Biochemist: The target is a bacterial isopentenyl-diphosphate Delta-isomerase: MSEWIVLADPSGRITGGEERWKVHREGLLHLGFSVAVFYQRKVLLQWRRHRVFDGVMDLTASGHPLWLGEGPQDEREAARQCLRREWDLDLDREALVPLGTFCYRAADGRGFVEHEWCTIYGAWIRHLPTPREEFAYGFELVEPELLHTWSRETPLAPWVQHALGRLNFVEIGRCL

The starting design is a 78-residue minibinder: MSEEEELLYHAEILVEILASAARRVERHGRSGEPGALSDETFDRIYREAAEILRRLGTREARRLLREARRVRRRWRRR

Predicted starting complex, target first:
Amino acid sequence: MSEWIVLADPSGRITGGEERWKVHREGLLHLGFSVAVFYQRKVLLQWRRHRVFDGVMDLTASGHPLWLGEGPQDEREAARQCLRREWDLDLDREALVPLGTFCYRAADGRGFVEHEWCTIYGAWIRHLPTPREEFAYGFELVEPELLHTWSRETPLAPWVQHALGRLNFVEIGRCL
Amino acid sequence: MSEEEELLYHAEILVEILASAARRVERHGRSGEPGALSDETFDRIYREAAEILRRLGTREARRLLREARRVRRRWRRR
């Protein structure tokens, strides 16, 4: 049986769960997250190897909290598990700092749609990991000042484009 | 999509990753930092794309393989 993910209404309130592929085929509004991990003020980006939005450049990792039968998974716990799964990166939930939230809708051109209340988390690390090949074609370590140049030359995930328009990654990387 | 169309689409993505990496290096130089697209990662992606395209053998696949080879030559000459 496929995973179930957390649905939301337009005001951002949780309304239940639904089967993951139905959500993405029908463009149902759900909760999601993306994590920007910083190493020495640079942001760690993933070349996604995922069924939805395959081959675009992501932040460090992205996913959604699961609907766990009796209720929603804690979103920071979902993000922590996502980093563990995709990067072998083991961070405490308290290391994941919410930076901003926005709603967007985008189709990937392969029959899937992301329609999310997306929360961007930041984290800062001292030892550089590498992503597991199952989840990424590769990765880049990028100076935040160059992200807008990358947005013109590289296919970025739509939630990364939205994040670039709303968050100051230069200041975020500097502050911690 | 048919299996052949899915494979071609996958290979197109891989070739675009290679092309994007080559353009970045031409504009900004090789970073030298851990995490930049390494020669090893480039070669792995190239081999994967080339294997798919050779297996397909269509006119479209052969054209894309020629593009991938051009990108690889640019990458290697830097």

Where does it sit?

Structural biologist: Its first two helices meet a target surface where aromatic W47, Y137 and W150 lie among charged residues, including R49, D54, E133, E140 and E153. All structures and effects on binding here come from computation, not experiment.

Biochemist: What does E48M do in the binder's second helix?

Structural biologist: E48 forms a salt bridge with target R49. The substitution is predicted to destabilize the complex. No reliable pose emerges, but losing the charge pair is a plausible cause.

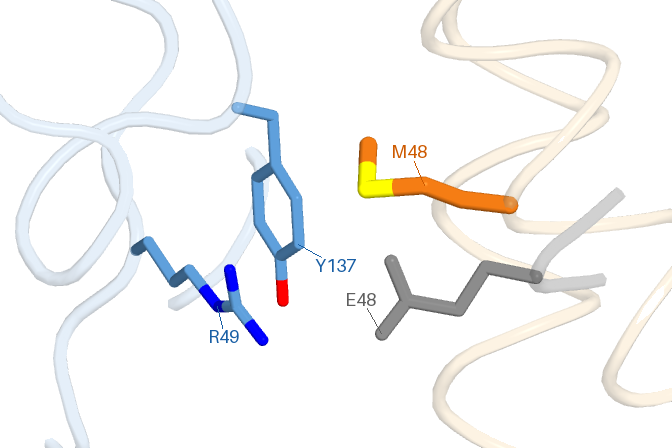
E48M near target R49 and Y137, with the old side chain gray, the new one orange and target residues blue. Only one of the repeated predictions is pictured each time, with dashes for its possible hydrogen bonds; only those that persist from model to model count as bonds in the text.

Biochemist: And G35F, in the binder's loop?

Structural biologist: G35 grazes target F139, E140 and L141. The change is predicted to be neutral, so glycine stays. Phenylalanine rests against target L128, apparently for no net gain.

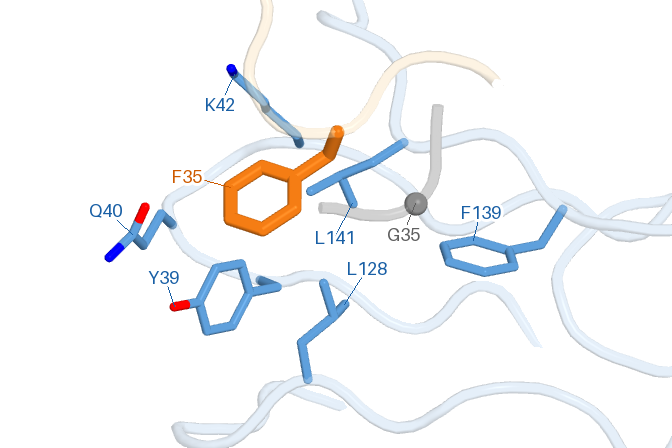
G35F with target residues including L128, F139 and L141.

Biochemist: What about I13V in the first helix?

Structural biologist: I13 lies against target D54 and G55. The variant ranks about the same and is set aside. Valine keeps only G55, suggesting that this contact with D54 adds little.

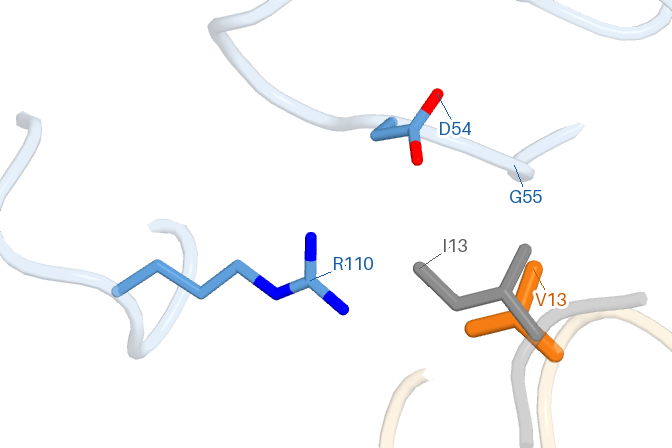
I13V beside target D54, G55 and R110.

Biochemist: How does M1E fare?

Structural biologist: M1, at the binder's tip, has no lasting target contact. The calculation is indifferent, and methionine remains. Glutamate finds no steady partner either.

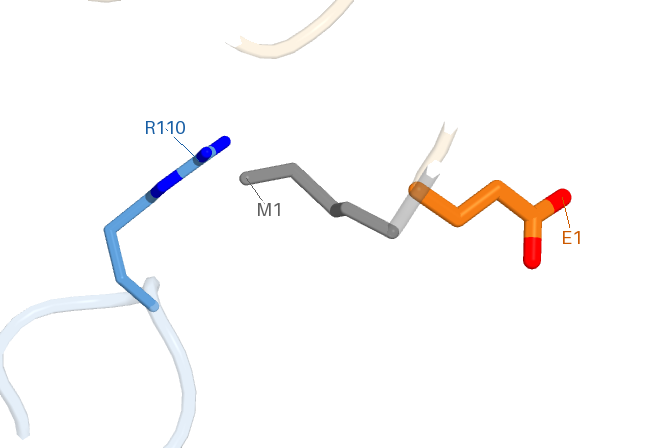
M1E with target R110.

Biochemist: What happens with E16R in the first helix?

Structural biologist: E16 only brushes target P155. This variant is a far better predicted binder and becomes the best design so far. Arginine merely skims target D54, G55 and P155, but binder R24 gains a hydrogen bond to target T154, and binder G35 a backbone hydrogen bond with target L141. A positive charge near acidic D54 may relieve repulsion and let the binder settle.

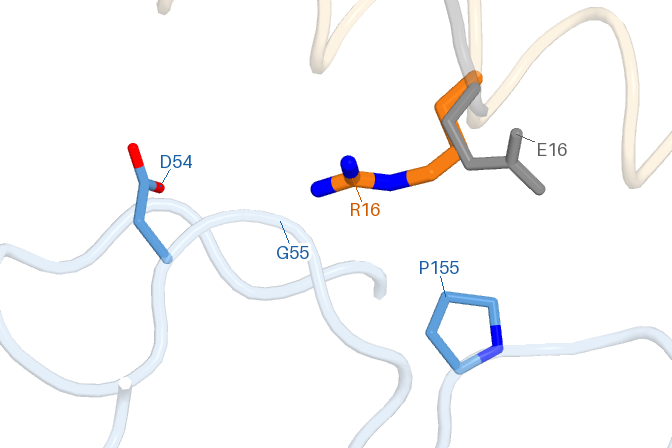
E16R near target D54, G55 and P155.

Biochemist: With R16 in place, what about neighboring I17M?

Structural biologist: I17 nestles against target W47 and Y137. Methionine is strongly disfavored by the calculation. The complex cannot be modelled with confidence; perhaps a longer, flexible chain fits these rings less well than branched isoleucine.

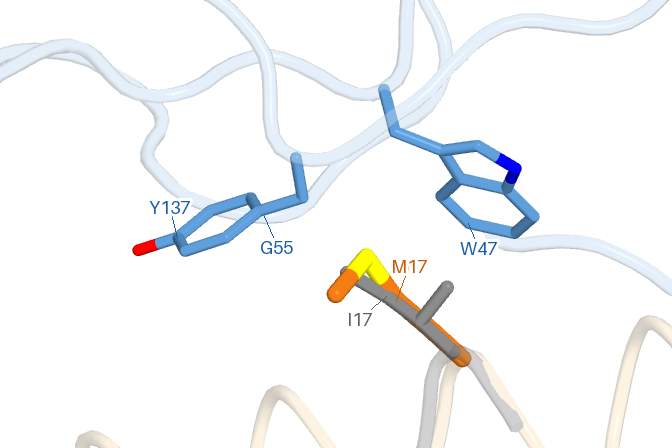
I17M with target W47, G55 and Y137.

Biochemist: And H10F, on the same helix?

Structural biologist: H10 leans on target Y137 and hydrogen-bonds to it. The substitution is predicted to be highly deleterious. There is no dependable pose to inspect, though phenylalanine's inability to make that bond may matter.

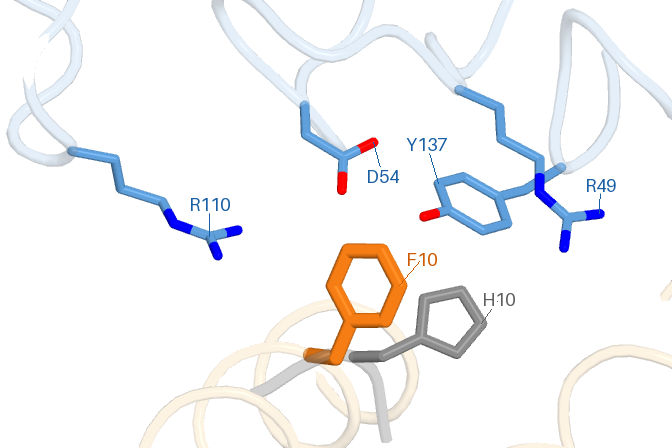
H10F among target R49, D54, R110 and Y137.

Biochemist: What if M1E, Y9Q, R24F and L37R come together?

Structural biologist: Binder M1 and Y9 currently touch target R110. R24, in the first helix, forms a salt bridge with target E140, lies against W150 and hydrogen-bonds to T154. Binder loop residue L37 skirts target W47 and G138 through E140.

The combination ranks lower and is dropped. E1 loses contact, Q9 hydrogen-bonds to target R110, F24 keeps only target W150, and R37 reaches W150 and takes over the E140 bridge. Binder G35 loses its backbone bond. The missing hydrogen bonds may contribute, but no single substitution can be blamed.

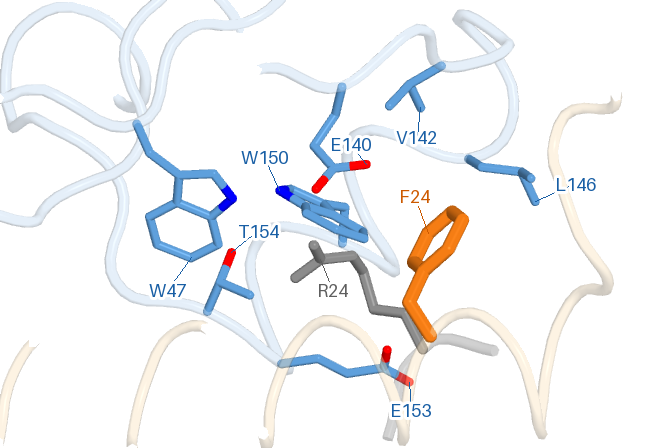
R24F with target residues including E140, W150 and T154.

Biochemist: What does E33D do in the loop?

Structural biologist: E33 pairs with target K42 and sits near the like-charged target E143. Aspartate is predicted to destabilize the complex greatly. The K42 bridge survives, while binder R24 loses its bond to target T154, so the effect may be indirect.

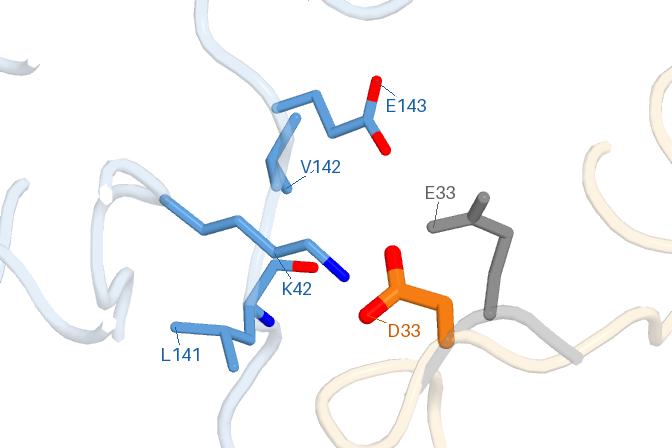
E33D near target K42, L141, V142 and E143.

Biochemist: And A36T, further along?

Structural biologist: A36 makes glancing contact with target E140. Threonine is predicted to be beneficial and is carried forward. It has no persistent target partner, so the contacts leave the gain unexplained.

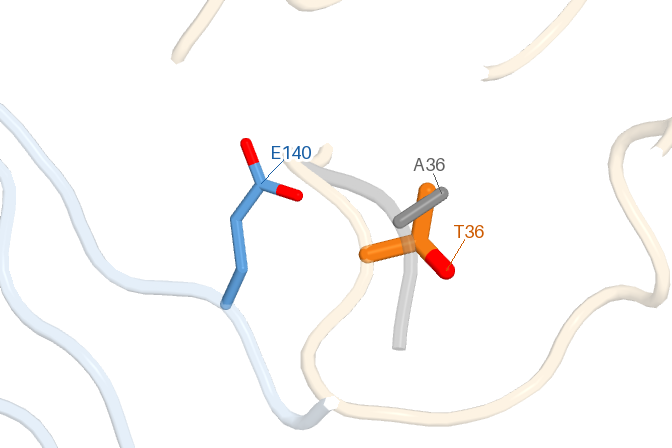
A36T beside target E140.

Biochemist: What about L37M next door?

Structural biologist: L37 now rests on target E140. The variant is a poorer predicted binder. Methionine contacts target W47 instead, and binder S20 trades W47 for a hydrogen bond to the backbone of target E153. Binder R16 and R23 lose bonds to the target backbone at G55 and E153, respectively. The rearrangement seems to cost more than it returns.

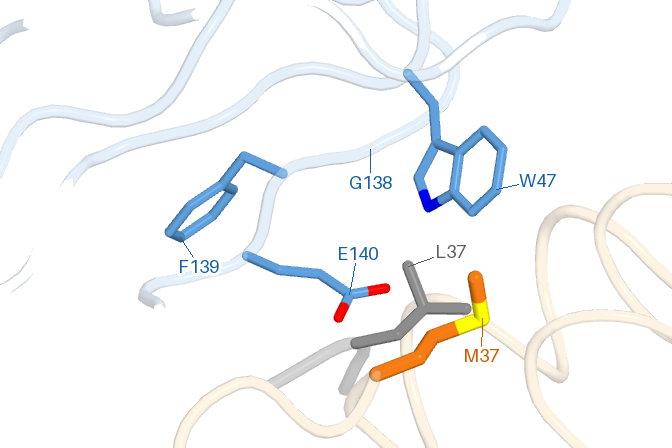
L37M with target W47, G138, F139 and E140.

Biochemist: How do H10Q, S20I, A21V and R72H fare together?

Structural biologist: In the first helix, H10 touches and hydrogen-bonds to target Y137, S20 meets target W47 and bonds to T154, and A21 grazes target E140. R72, in the third helix, has no steady target contact.

The set is predicted to stabilize the complex, and all four join the best design so far. Q10 preserves the Y137 bond, I20 fits against target W47 and P155, V21 brushes target W47 and E140, and H72 stays unengaged. Binder R23 loses its bond to target E153. More hydrophobic cover around W47 could explain the gain, though no substitution is isolated.

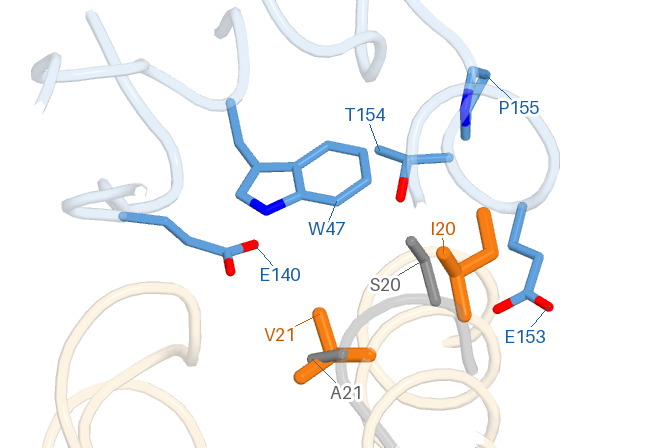
S20I and A21V with target residues including W47, E140 and P155.

Biochemist: What does I17S do on that background?

Structural biologist: I17 still spans target W47 and Y137. Serine ranks far lower. It yields no trustworthy pose; a small polar side chain probably leaves those rings poorly covered. Together with methionine, it suggests that both shape and hydrophobicity count.

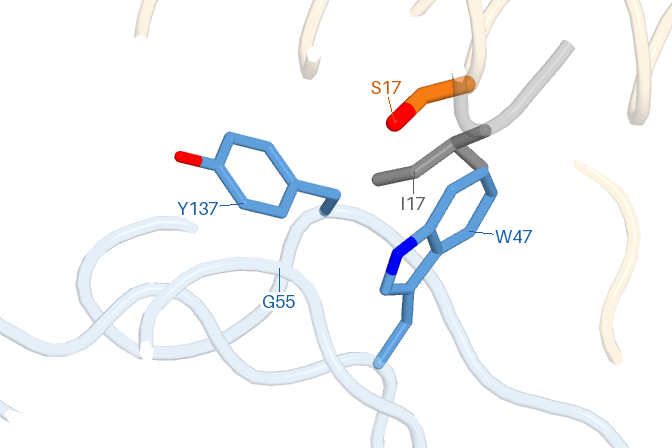
I17S near target W47, G55 and Y137.

Biochemist: And L14N, one helical turn away?

Structural biologist: L14 sits against target Y137. The substitution is predicted to be neutral, and leucine is retained. Asparagine makes the same contact, so this position appears more tolerant.

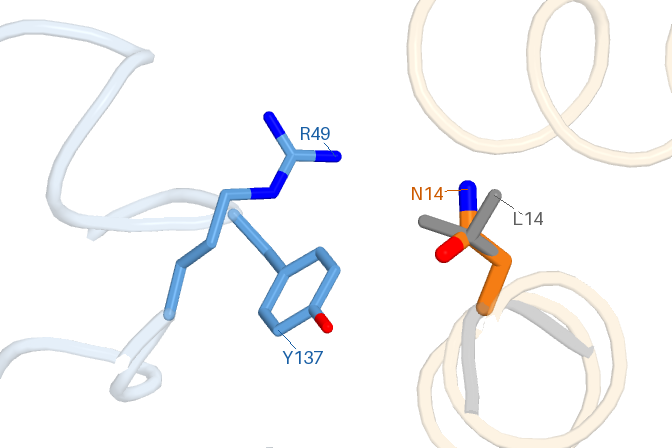
L14N beside target R49 and Y137.

Biochemist: What happens with R24E?

Structural biologist: Binder R24 engages target E140, W150 and T154 as before. The calculation strongly disfavors the reversal. Glutamate loses those contacts and lies near target E153, while binder L37 leaves target E140. This acidic patch probably repels another negative charge.

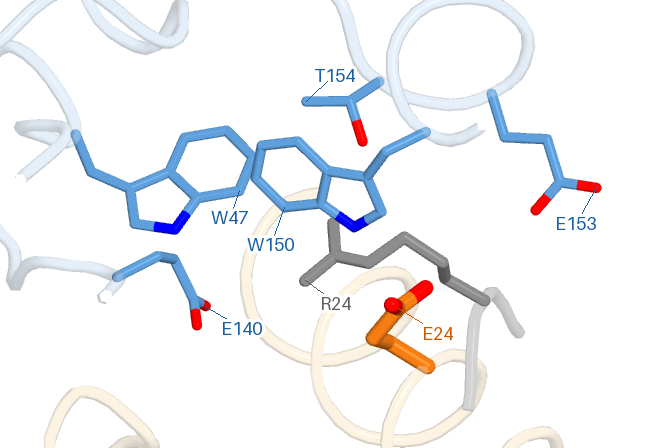
R24E with target residues including E140, W150, E153 and T154.

Biochemist: And E48K in the second helix?

Structural biologist: E48 still pairs with target R49. Lysine is predicted to be deleterious. It puts two positive charges together, and binder I45 loses target Y137, although binder Y9 gains a hydrogen bond to target D54. Like E48M, this points to a preference for an acid here.

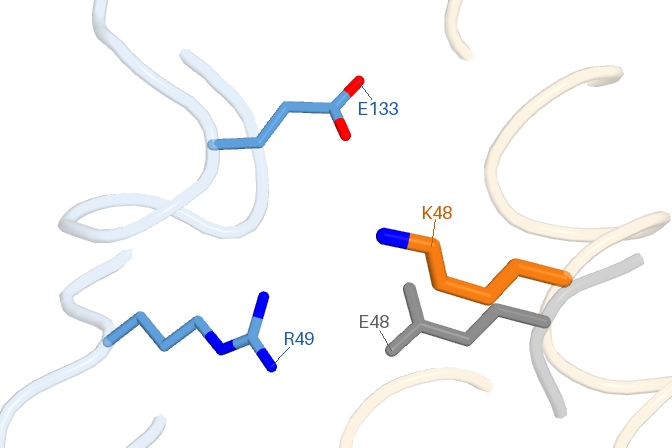
E48K near target R49 and E133.

Biochemist: What about E33S in the loop?

Structural biologist: In the best design so far, E33 no longer has a stable target partner. Serine is favored by the calculation and is kept. It has no partner either, and binder R24 and L37 lose their packing with target W150 and E140, respectively. The contacts don't explain why serine helps when aspartate hurts.

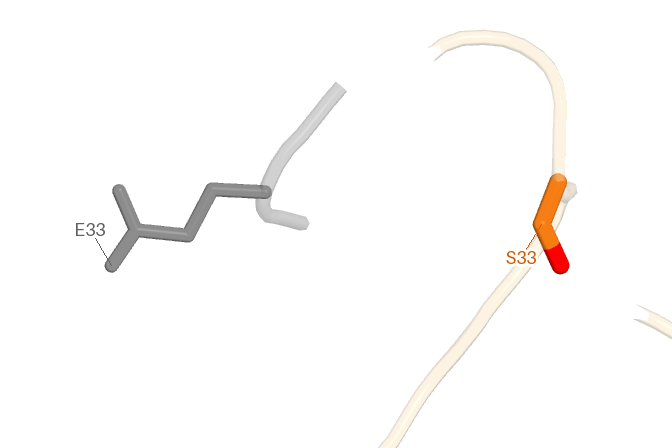
E33S, with the old binder laid onto the new pose and no target residue close enough to draw.

Biochemist: Which design comes out best overall?

Structural biologist: The one carrying H10Q, E16R, S20I, A21V, E33S, A36T and R72H, a far better predicted binder than the start, with a confidently modelled interface: MSEEEELLYQAEILVRILAIVARRVERHGRSGSPGTLSDETFDRIYREAAEILRRLGTREARRLLREARRVHRRWRRR

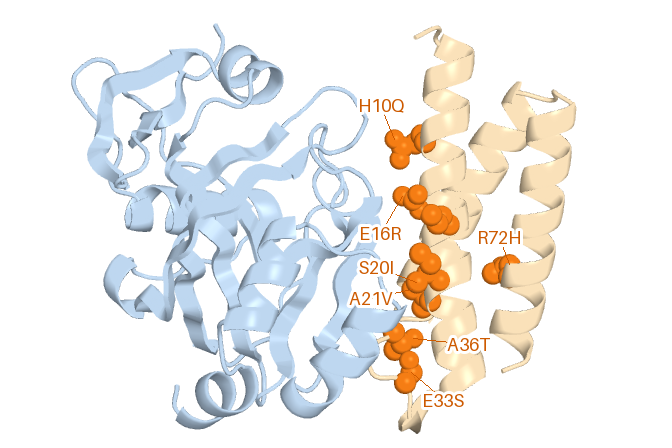
The final complex, with the target pale blue, the binder pale orange and side chains that differ from the start as orange spheres.

Biochemist: So what does this target want from a binder?

Structural biologist: The predictions favor a helix presenting branched hydrophobic side chains to target W47 and Y137. Binder I17 is the clearest case, with I20 and V21 also covering W47, and I13, L14 and second-helix I45 around Y137. Position 10 seems to need a hydrogen-bonding side chain, such as histidine or glutamine.

Around that core, they favor complementary charges: binder R24 with target E140, and binder E48 with target R49. The final model also pairs binder E6, R27 and R44 with target R110, E153 and E133, respectively, though no variant probes those bridges. Arginine is preferred over glutamate at binder position 16, and the loop does better with S33 and T36.

In the binder, the predictions argue against methionine or serine at 17, phenylalanine at 10, aspartate at 33, methionine at 37, an acid at 24, and losing the acid at 48.